Antibody Fv variants against a DUF4304 domain-containing protein

The starting design is an antibody Fv that sits on a mostly helical face of its target, a DUF4304 domain-containing protein from Bacteroidota, with VH making nearly all the contacts. Every structure and outcome here is a computational prediction, and none has been checked by experiment.

Target: MDLTFEKRWRNLLKRMEQRFEAPVDLNGLVFLVGVQELGQHARAFKKDEKVNLMHIGICVLLLPYGYYRELGRDADGWPHFERDRELPPLTGKEQERLMKEALLDYFER

Starting design: VH: QVQLVQSGAEVKKPGSSVKVSCKASGYTWDDLNAHWVRQAPGQGLEWMGEILFIDGDTDYNQRFKGRVTITADESTSTAYMELSSLRSEDTAVYYCARVEYDINSALHIWGQGTLVTVSS VL: DIVMTQTPLSLSVTPGQPASISCRSSQSLLNKNGKNLLHWYLQKPGQSPQLLIYEASNRASGVPDRFSGSGSGTDFTLKISRVEAEDVGVYYCMQSFDGPYTFGQGTKLEIK

Structure prediction before any mutation:
């Protein structure tokens, strides 16, 4: 067990729960990355937009790892991505760890 | 590769309810929503509804509104469909399906189907 | 609800011959990003549906190149350049442009 990693993760969750005054989990943080990268004013999102924001979050988080590349933004300002490299076959636990590491890197920078 | 495994076949009496489960295995980070589709014997495909895992947001086909409830347990990658007040017309195979984002709302991954038979 | 109309409803084809299935929607399926939210599925006997074509023209992974999709707006076509015995089953178009998602009635393909 990496106690430093777990402490960083708990501190990130605590900071984000205080900021939003609500429970935040891993998928909630991925969504927030998507919202931040979209860069629009605060607004309600439709269901299809929420799915797109999750995808944007995943792509942005995995950019430093080389799995995706940016294609630019469309006329409405939405960023688009292309898979640049196949993801390795990861277990659920390994996928979770990868996403937590990417979120820590994203929010600590 | 993601596989969707559904709960087993059920025989139900009219007026009762059924709850079908659908568990994703293998890999889950693109598993953003679940859809339910049914097919009566000898008939076509009928979309029942969907749930978004991030916040539990649902949409239902109005034909089933009031009788269908879709829920999810994100921690187990499992979606559920409950259909109440069953009638003989509800005899069908019930499928769950998931969208792979790169395919933009196409139902790419399908479960094996769950036969629900409603008879007295 | 968007109505999806398939023609023909039944098709009997000699192996090696081409087949063509039409799908028409009651309103345009072209979204503001220039994508047609129309998808094609094959349900082989006793099996779950499988995705063949997404967004009108893109083949899903593992789908043979004898399958192609075309069309835009309200009129879409699935073509099989040379029908094989494994292609038997029921073909469905589906729209994901607006809820509820709706399917065509299906086209049963049989070998003569």
């Amino acid at each position: 067990m990496d106690l430093t990693f777990e402490k960083r993760w708990r501190n990130l969750l605590k900071r984000m729960e205080q900021r939003f005054e609500a429970p935040v989990d891993l998928n909630g943080l991925v969504f927030l990355v998507g919202v931040q990268e979209l860069g629009q004013h605060a607004r309600a999102f439709k269901k299809d937009e929420k799915v797109n924001l999750m995808h944007i979050g995943i792509c942005v988080l995995l950019l430093p790892y080389g799995y995706y590349r940016e294609l630019g933004r469309d006329a409405d300002g939405w960023p688009h991505f292309e898979r640049d490299r196949e993801l390795p076959p990861l277990t659920g636990k390994e996928q979770e760890r990868l996403m937590k590491e990417a979120l820590l890197d994203y929010f600590e920078r | 590769q993601v596989q969707l495994v559904q709960s087993g076949a059920e025989v139900k009496k009219p007026g009762s309810s059924v709850k079908v489960s659908c568990k994703a295995s293998g890999y889950t980070w693109d598993d953003l929503n679940a859809h339910w589709v049914r097919q009566a014997p000898g008939q076509g495909l009928e979309w029942m509804g969907e749930i978004l895992f991030i916040d539990g947001d649902t949409d239902y086909n109005q034909r089933f509104k009031g009788r269908v409830t879709i829920t999810a347990d994100e921690s187990t990658s499992t979606a559920y469909m409950e259909l109440s007040s069953l009638r003989s017309e509800d005899t069908a195979v019930y499928y769950c399906a998931r969208v792979e984002y790169d395919i933009n709302s196409a139902l790419h991954i399908w479960g094996q189907g769950t036969l629900v038979t409603v008879s007295s | 609800d968007i109505v999806m109309t398939q023609t023909p409803l039944s098709l009997s084809v000699t192996p090696g011959q081409p087949a063509s299935i039409s799908c028409r929607s009651s309103q345009s399926l072209l979204n503001k990003n220039g994508k047609n939210l129309l998808h094609w599925y094959l349900q082989k006997p006793g099996q779950s549906p499988q995705l063949l074509i997404y967004e009108a023209s893109n083949r899903a992974s593992g789908v043979p190149d004898r399958f192609s999709g075309s069309g835009s707006g309200t009129d879409f076509t699935l073509k099989i350049s040379r029908v094989e015995a494994e292609d038997v089953g029921v073909y469905y178009c589906m729209q994901s442009f607006d809820g509820p998602y709706t399917f065509g009635q299906g086209t049963k393909l049989e070998i003569k």

Numbering runs sequentially along each chain and follows no antibody scheme. Binder residues are marked VH or VL, and unmarked residues belong to the target.

In CDR-H1, VH Trp29 lies against a largely hydrophobic patch that includes target Leu62, Leu87 and Met99. CDR-H2 places VH Leu52 and VH Ile54 on the helices, while its aspartates pair with Lys47 and Lys50. VH Tyr101 in CDR-H3 rests on Val51, Asn52 and His55, and VL Lys32 forms a salt bridge with Asp76.

Round 1 makes VH D57S in CDR-H2, where the aspartate forms salt bridges with target Lys47 and Lys50. Predicted affinity is lower, and the starting design stays. The variant cannot be placed on the target with confidence, but a short, neutral serine probably cannot replace the attraction between a carboxylate and these lysines.

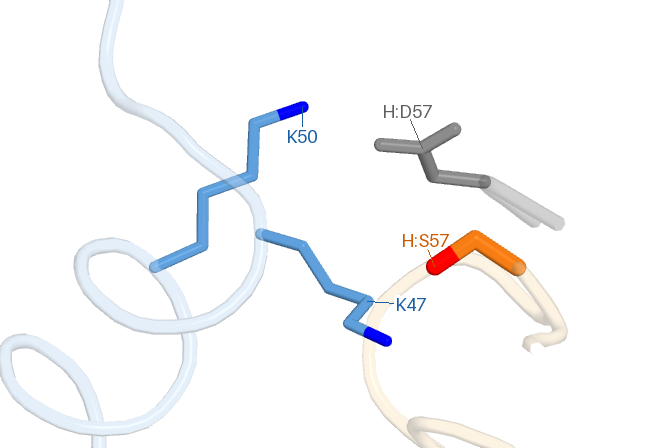
VH D57S, with the old side chain in gray, the new one in orange, and target Lys47 and Lys50 in blue. Here and below, any dashes link polar atoms that lie close in one sampled model; a bond that most other predictions lack is treated as absent in the text.

Round 2 tries VL N33H in CDR-L1, at an asparagine that only grazes Asp74. Predicted affinity is essentially unchanged, and the mutation is not kept. The histidine brushes Asp74 and His80, which suggests that the position is too peripheral for this exchange to matter.

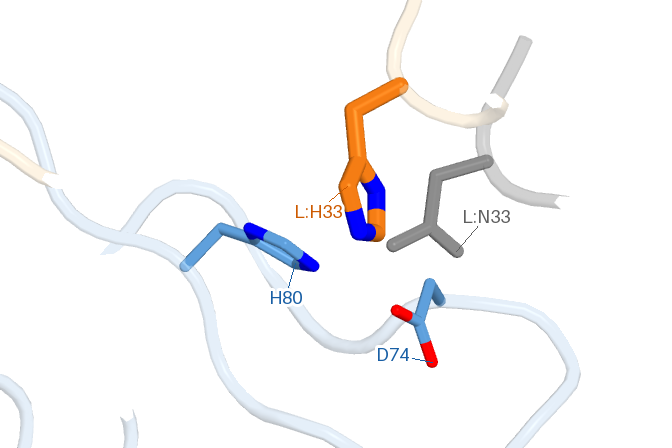
VL N33H beside target Asp74 and His80.

In round 3, VH D30E lengthens a CDR-H1 aspartate that is in faint contact with Ile58 and Arg83. The calculation favors it, and it becomes the best design so far. The glutamate hydrogen-bonds to His55 and lies against His55 and Ile58. With the charge unchanged, the extra reach of one methylene group is the likely benefit.

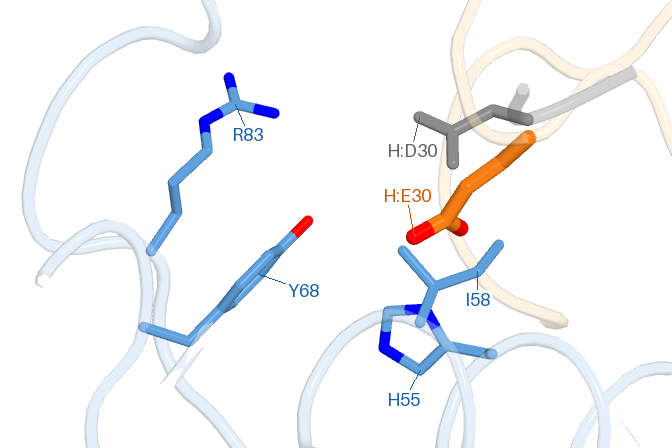
VH D30E with target His55, Ile58, Tyr68 and Arg83.

Round 4 introduces VH T28A in CDR-H1, where the threonine now lightly touches Gln95. The calculation has no clear preference, so threonine stays. Alanine makes the same slight contact, implying that the threonine hydroxyl contributes little.

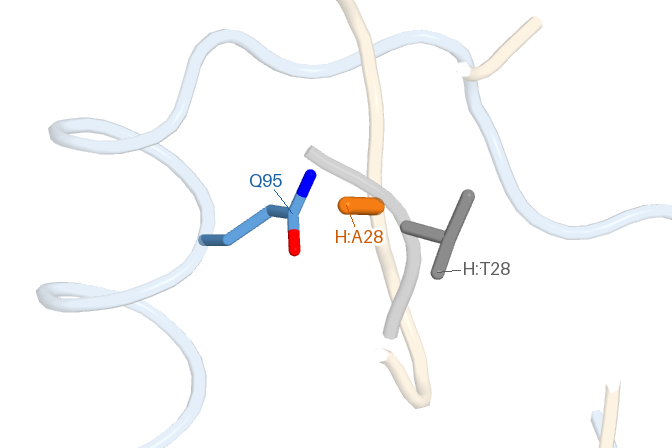
VH T28A next to target Gln95.

Round 5 tests VH D55T, replacing a CDR-H2 aspartate that is paired with Lys50. Predicted affinity is much lower, and the aspartate is retained. No reliable binding geometry emerges for the variant. Threonine is uncharged and branched close to the backbone, so losing the salt bridge is a plausible cause, perhaps along with a change in loop shape.

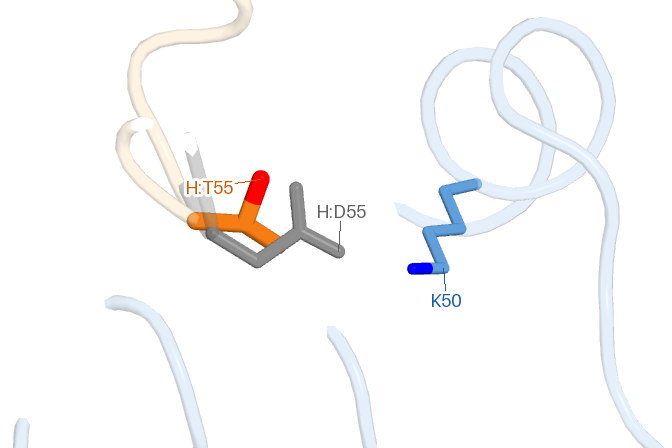
VH D55T next to target Lys50.

Round 6 makes VH Y101V in CDR-H3. Although this tyrosine touches the target in the starting design, it has no consistent contact in the best design so far. Predicted affinity is higher with valine, which is carried forward alongside VH D30E. The backbone of VH Val101 hydrogen-bonds to His55, while neighboring VH Asp102 gains hydrogen bonds to His55 and Tyr68 and rests against the latter. Removing a bulky, unengaged ring may let the loop settle onto the target.

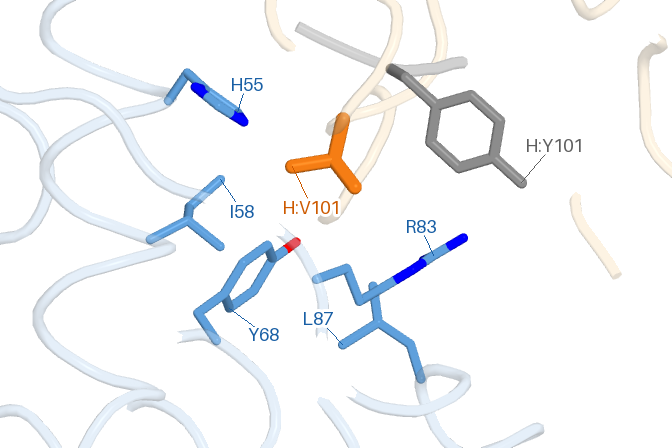
VH Y101V among target His55, Ile58, Tyr68, Arg83 and Leu87.

Round 7 moves to the other chain with VL Y101Q, at a CDR-L3 tyrosine that just reaches Asp48. The mutation is neutral in the calculation and is set aside. Glutamine finds no lasting partner. Elsewhere, Lys47 gains a salt bridge with VH Asp57 and a hydrogen bond with the VH Thr58 backbone, without evident benefit.

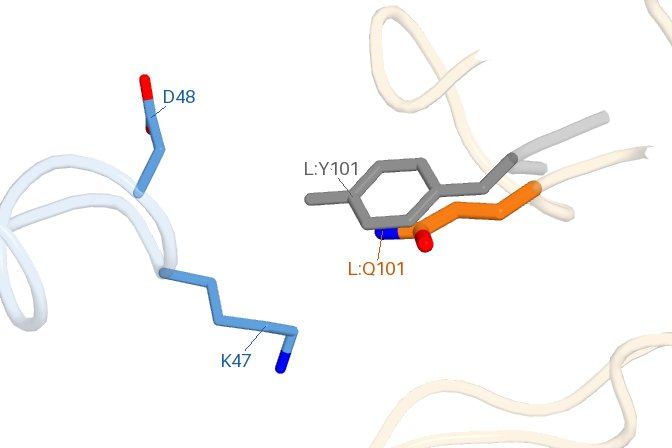
VL Y101Q near target Lys47 and Asp48.

In round 8, VH N104D changes a CDR-H3 asparagine that sits against Val51 and hydrogen-bonds to Asn52. It is strongly disfavored by the calculation and is dropped. The new carboxylate lies close to Asp48, and the binder shifts. CDR-H1 picks up hydrogen bonds, but VH Val101 loses its bond to His55 and VH Asp102 leaves Tyr68. Since the two side chains are nearly the same shape, charge repulsion is the likely cause.

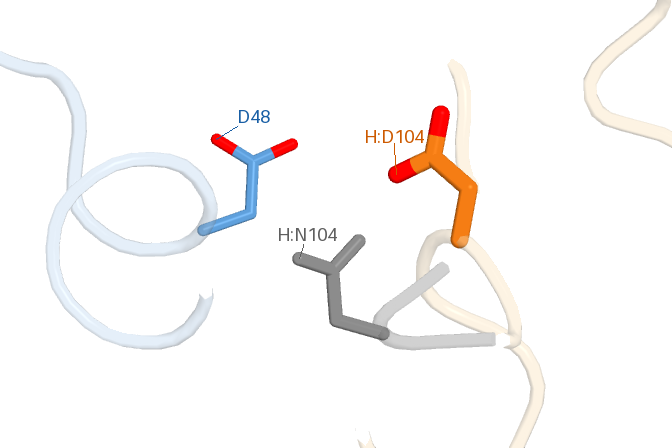
VH N104D near target Asp48, with the old binder laid onto the new pose.

Round 9 applies VH E30D, restoring the starting residue at a glutamate that by now has no regular contact with the target. Predicted affinity holds about level, and glutamate stays. The aspartate makes no consistent contact either. The advantage of the longer side chain in round 3 therefore seems to depend on its surroundings, which VH Y101V has since altered.

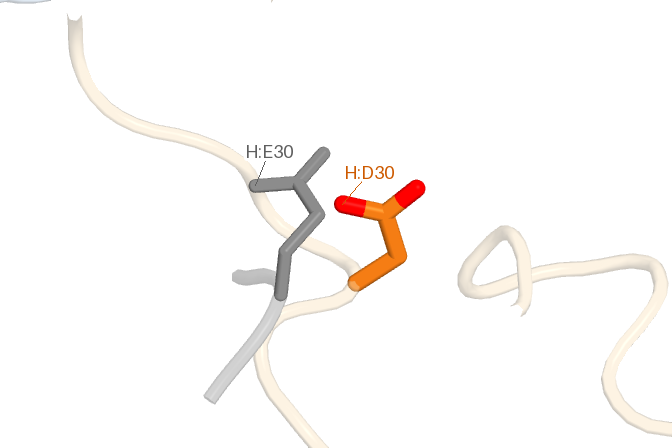
VH E30D, with no target residue close enough to be drawn.

Round 10 combines VH L52E/V101F. The CDR-H2 leucine lies against Lys47, Lys50 and Val51, and the valine bonds through its backbone to His55. The calculation strongly disfavors the pair, and neither mutation is kept. There is no dependable model of this complex. Glutamate may spoil nonpolar packing despite the nearby lysines, and phenylalanine restores a ring like the one removed in round 6, but their effects cannot be separated.

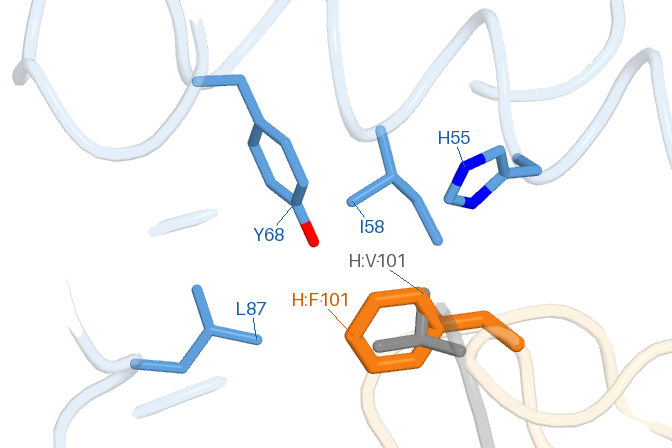
VH V101F with target His55, Ile58, Tyr68 and Leu87.

Round 11 tries VH I54N in CDR-H2, where isoleucine rests on Asn27. This gives much lower predicted affinity, so isoleucine remains. The variant's position on the target is uncertain. Asparagine is similar in size but polar, and it probably suits a surface bordered by Phe31 and Met54 poorly.

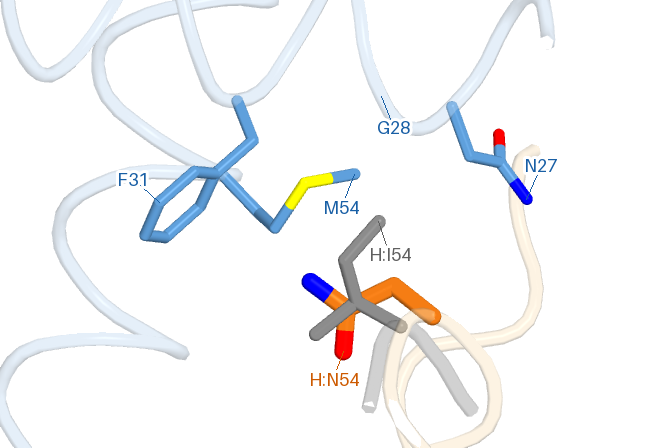
VH I54N with target Asn27, Gly28, Phe31 and Met54.

Round 12 makes VH T28Y/N104V. The threonine backbone hydrogen-bonds to Gln95, while the asparagine contacts Val51 and bonds to Asn52. Together the mutations leave predicted affinity about where it was, and they are not adopted. Tyrosine preserves the backbone bond, and valine lies against Val51 and His55 without bonding to Asn52. VH Asp57 gains a salt bridge to Lys47, while VH Asp102 loses its bond to His55. Gains and losses may cancel, though neither mutation is tested alone.

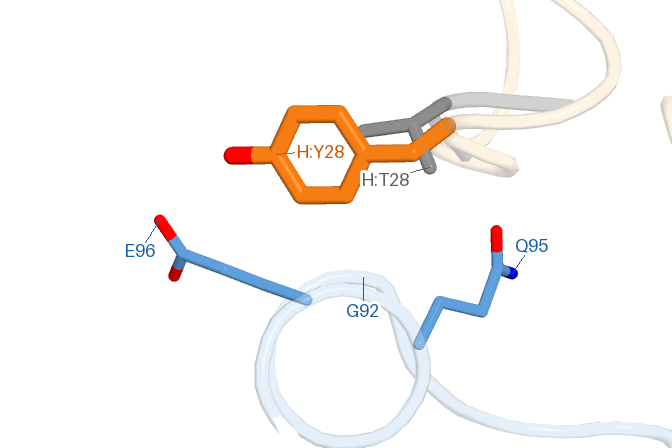
VH T28Y beside target Gly92, Gln95 and Glu96.

In round 13, VH N104F puts an aromatic ring in place of the same asparagine at Val51 and Asn52. The calculation neither favors nor disfavors it, and it is not carried forward. Phenylalanine covers Val51, Asn52 and His55, but the bond from VH Asp102 to His55 is again lost. The added packing may only just pay for the missing hydrogen bonds.

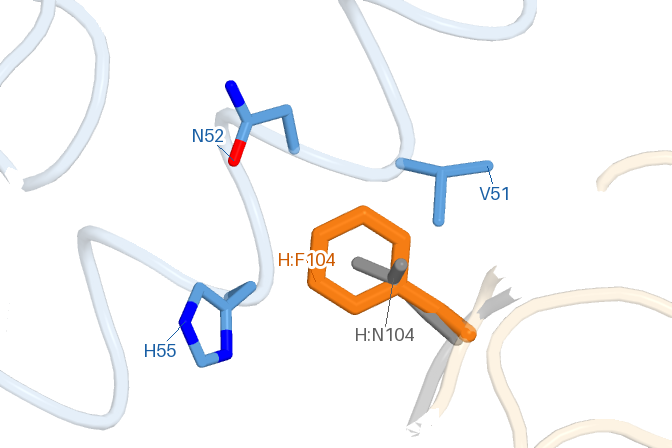
VH N104F with target Val51, Asn52 and His55.

Round 14 tests VH D102M in CDR-H3. The aspartate hydrogen-bonds to His55 and Tyr68, leans on Tyr68 and forms a salt bridge with Arg83. Methionine gives lower predicted affinity and is discarded. In a shifted pose, it contacts Asn52, His55, Trp78 and His80 and bonds through its backbone to Asn52. Meanwhile VH Val101 loses its bond to His55, and VH Asn104 comes off Val51. The new contacts, including some in CDR-H1 and CDR-H2, apparently do not replace the polar network around the carboxylate.

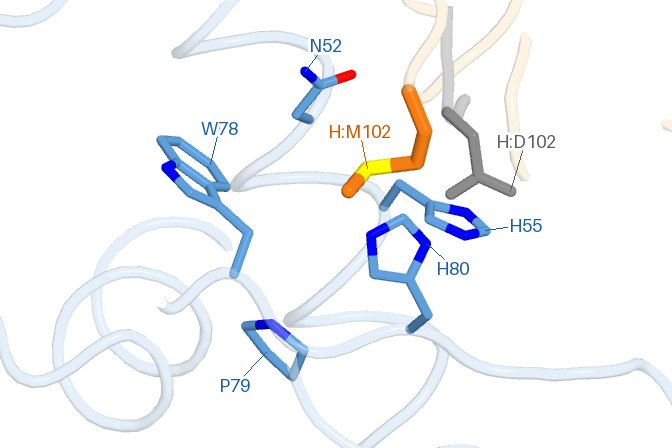
VH D102M with target Asn52, His55, Trp78, Pro79 and His80, the old binder laid onto the new pose.

Round 15 introduces VH N104L, again replacing the asparagine that touches Val51 and bonds to Asn52. Leucine is favored by the calculation and joins the best design so far. It lies across Val51, Asn52 and His55, while VH Asp57 and the VH Thr58 backbone engage Lys47. Those Lys47 contacts also appear in neutral rounds, so local fit is the likelier explanation. Unlike the valine and phenylalanine variants, this one adds nonpolar packing while keeping VH Asp102 bonded to His55.

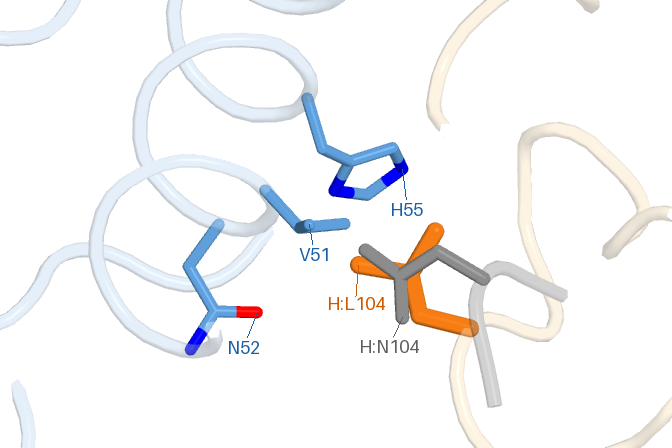
VH N104L with target Val51, Asn52 and His55.

Round 16 makes VH Y27L/VL K32Y. The CDR-H1 tyrosine rests on Gly92 and Gln95, and the CDR-L1 lysine pairs with Asp76. Predicted affinity is far lower, and both mutations are dropped. Leucine keeps only the Gln95 contact, and the new VL tyrosine merely skims Asp76. The VH Gly26 backbone gains a bond to Gln95, while that of VH Thr58 loses its bond to Lys47. The lost salt bridge, the reduced packing or both could be responsible.

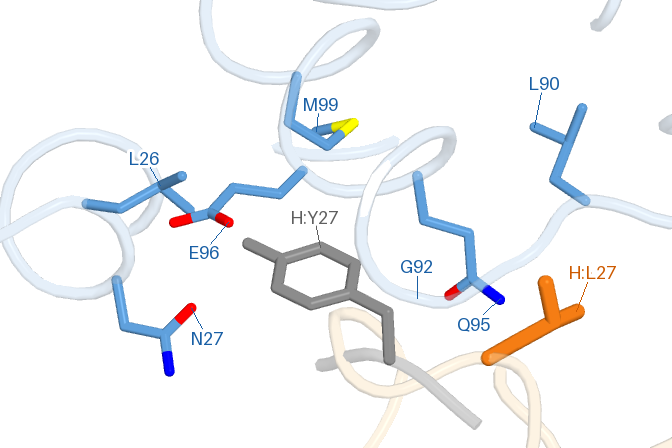
VH Y27L with nearby target residues including Leu90, Gly92, Gln95 and Met99.

Round 17 combines VH D31N/E100H. The CDR-H1 aspartate has no stable target contact, and the CDR-H3 glutamate only brushes Arg83. Predicted affinity is higher, and both mutations are kept. Asparagine is no more engaged than its predecessor, histidine still just reaches Arg83, and VH Asp102 loses its bond to His55. The contacts do not explain the gain. Removing negative charges that lack firm target partners might help, but neither mutation can be credited alone.

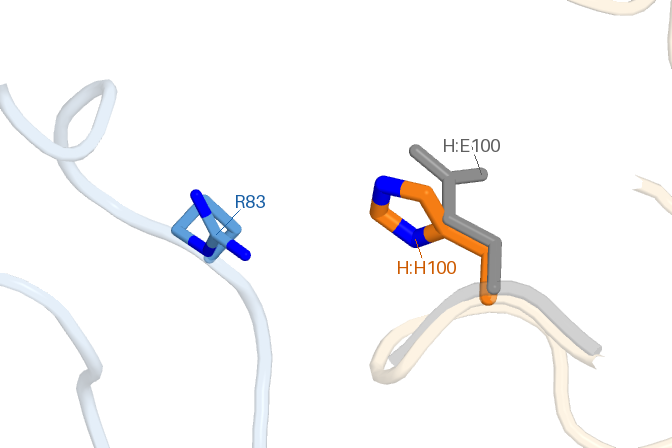
VH E100H next to target Arg83.

The best design overall is the round 17 variant, which carries VH D30E/D31N/E100H/Y101V/N104L and an unchanged VL. Its predicted affinity is much higher than that of the starting design, and its interface is modelled with confidence.

Final design: VH: QVQLVQSGAEVKKPGSSVKVSCKASGYTWENLNAHWVRQAPGQGLEWMGEILFIDGDTDYNQRFKGRVTITADESTSTAYMELSSLRSEDTAVYYCARVHVDILSALHIWGQGTLVTVSS VL: DIVMTQTPLSLSVTPGQPASISCRSSQSLLNKNGKNLLHWYLQKPGQSPQLLIYEASNRASGVPDRFSGSGSGTDFTLKISRVEAEDVGVYYCMQSFDGPYTFGQGTKLEIK

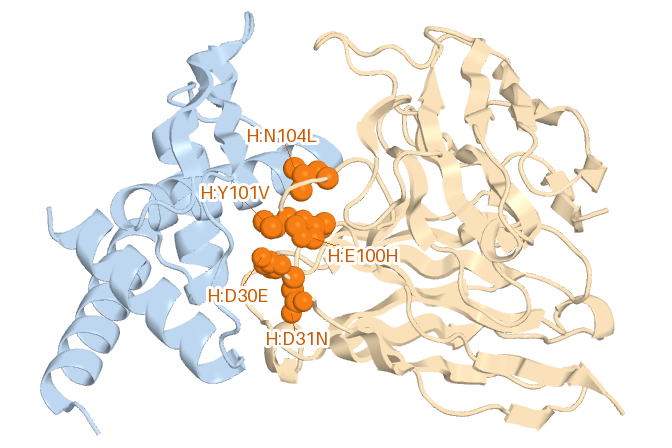
The whole final complex, with the target in pale blue, the binder in pale orange, and side chains that differ from the start as orange spheres.

Against this target, the predictions favor acidic side chains where they have specific partners: VH Asp55 and VH Asp57 by Lys50 and Lys47, and VH Asp102 at Tyr68 and Arg83. On the helices they favor aliphatic residues, with VH Ile54 against Asn27, Phe31 and Met54, a compact VH Val101 by His55 and Ile58, and VH Leu104 over Val51 and His55, where a larger aromatic ring brings no gain over asparagine.

The modelled interface also relies on the packing of VH Tyr27 and VH Leu52 and on the positive charge of VL Lys32 at Asp76, although each is changed only as part of a pair. VH Trp29 covers the hydrophobic patch around Leu62, Leu87 and Met99 but is never varied. VH position 28 and VL positions 33 and 101 appear tolerant, as does the choice of acid at VH position 30 once VH Val101 is present. The calculations argue against neutralizing the paired aspartates, making VH position 54 polar, or placing a negative charge at VH position 104 beside target Asp48.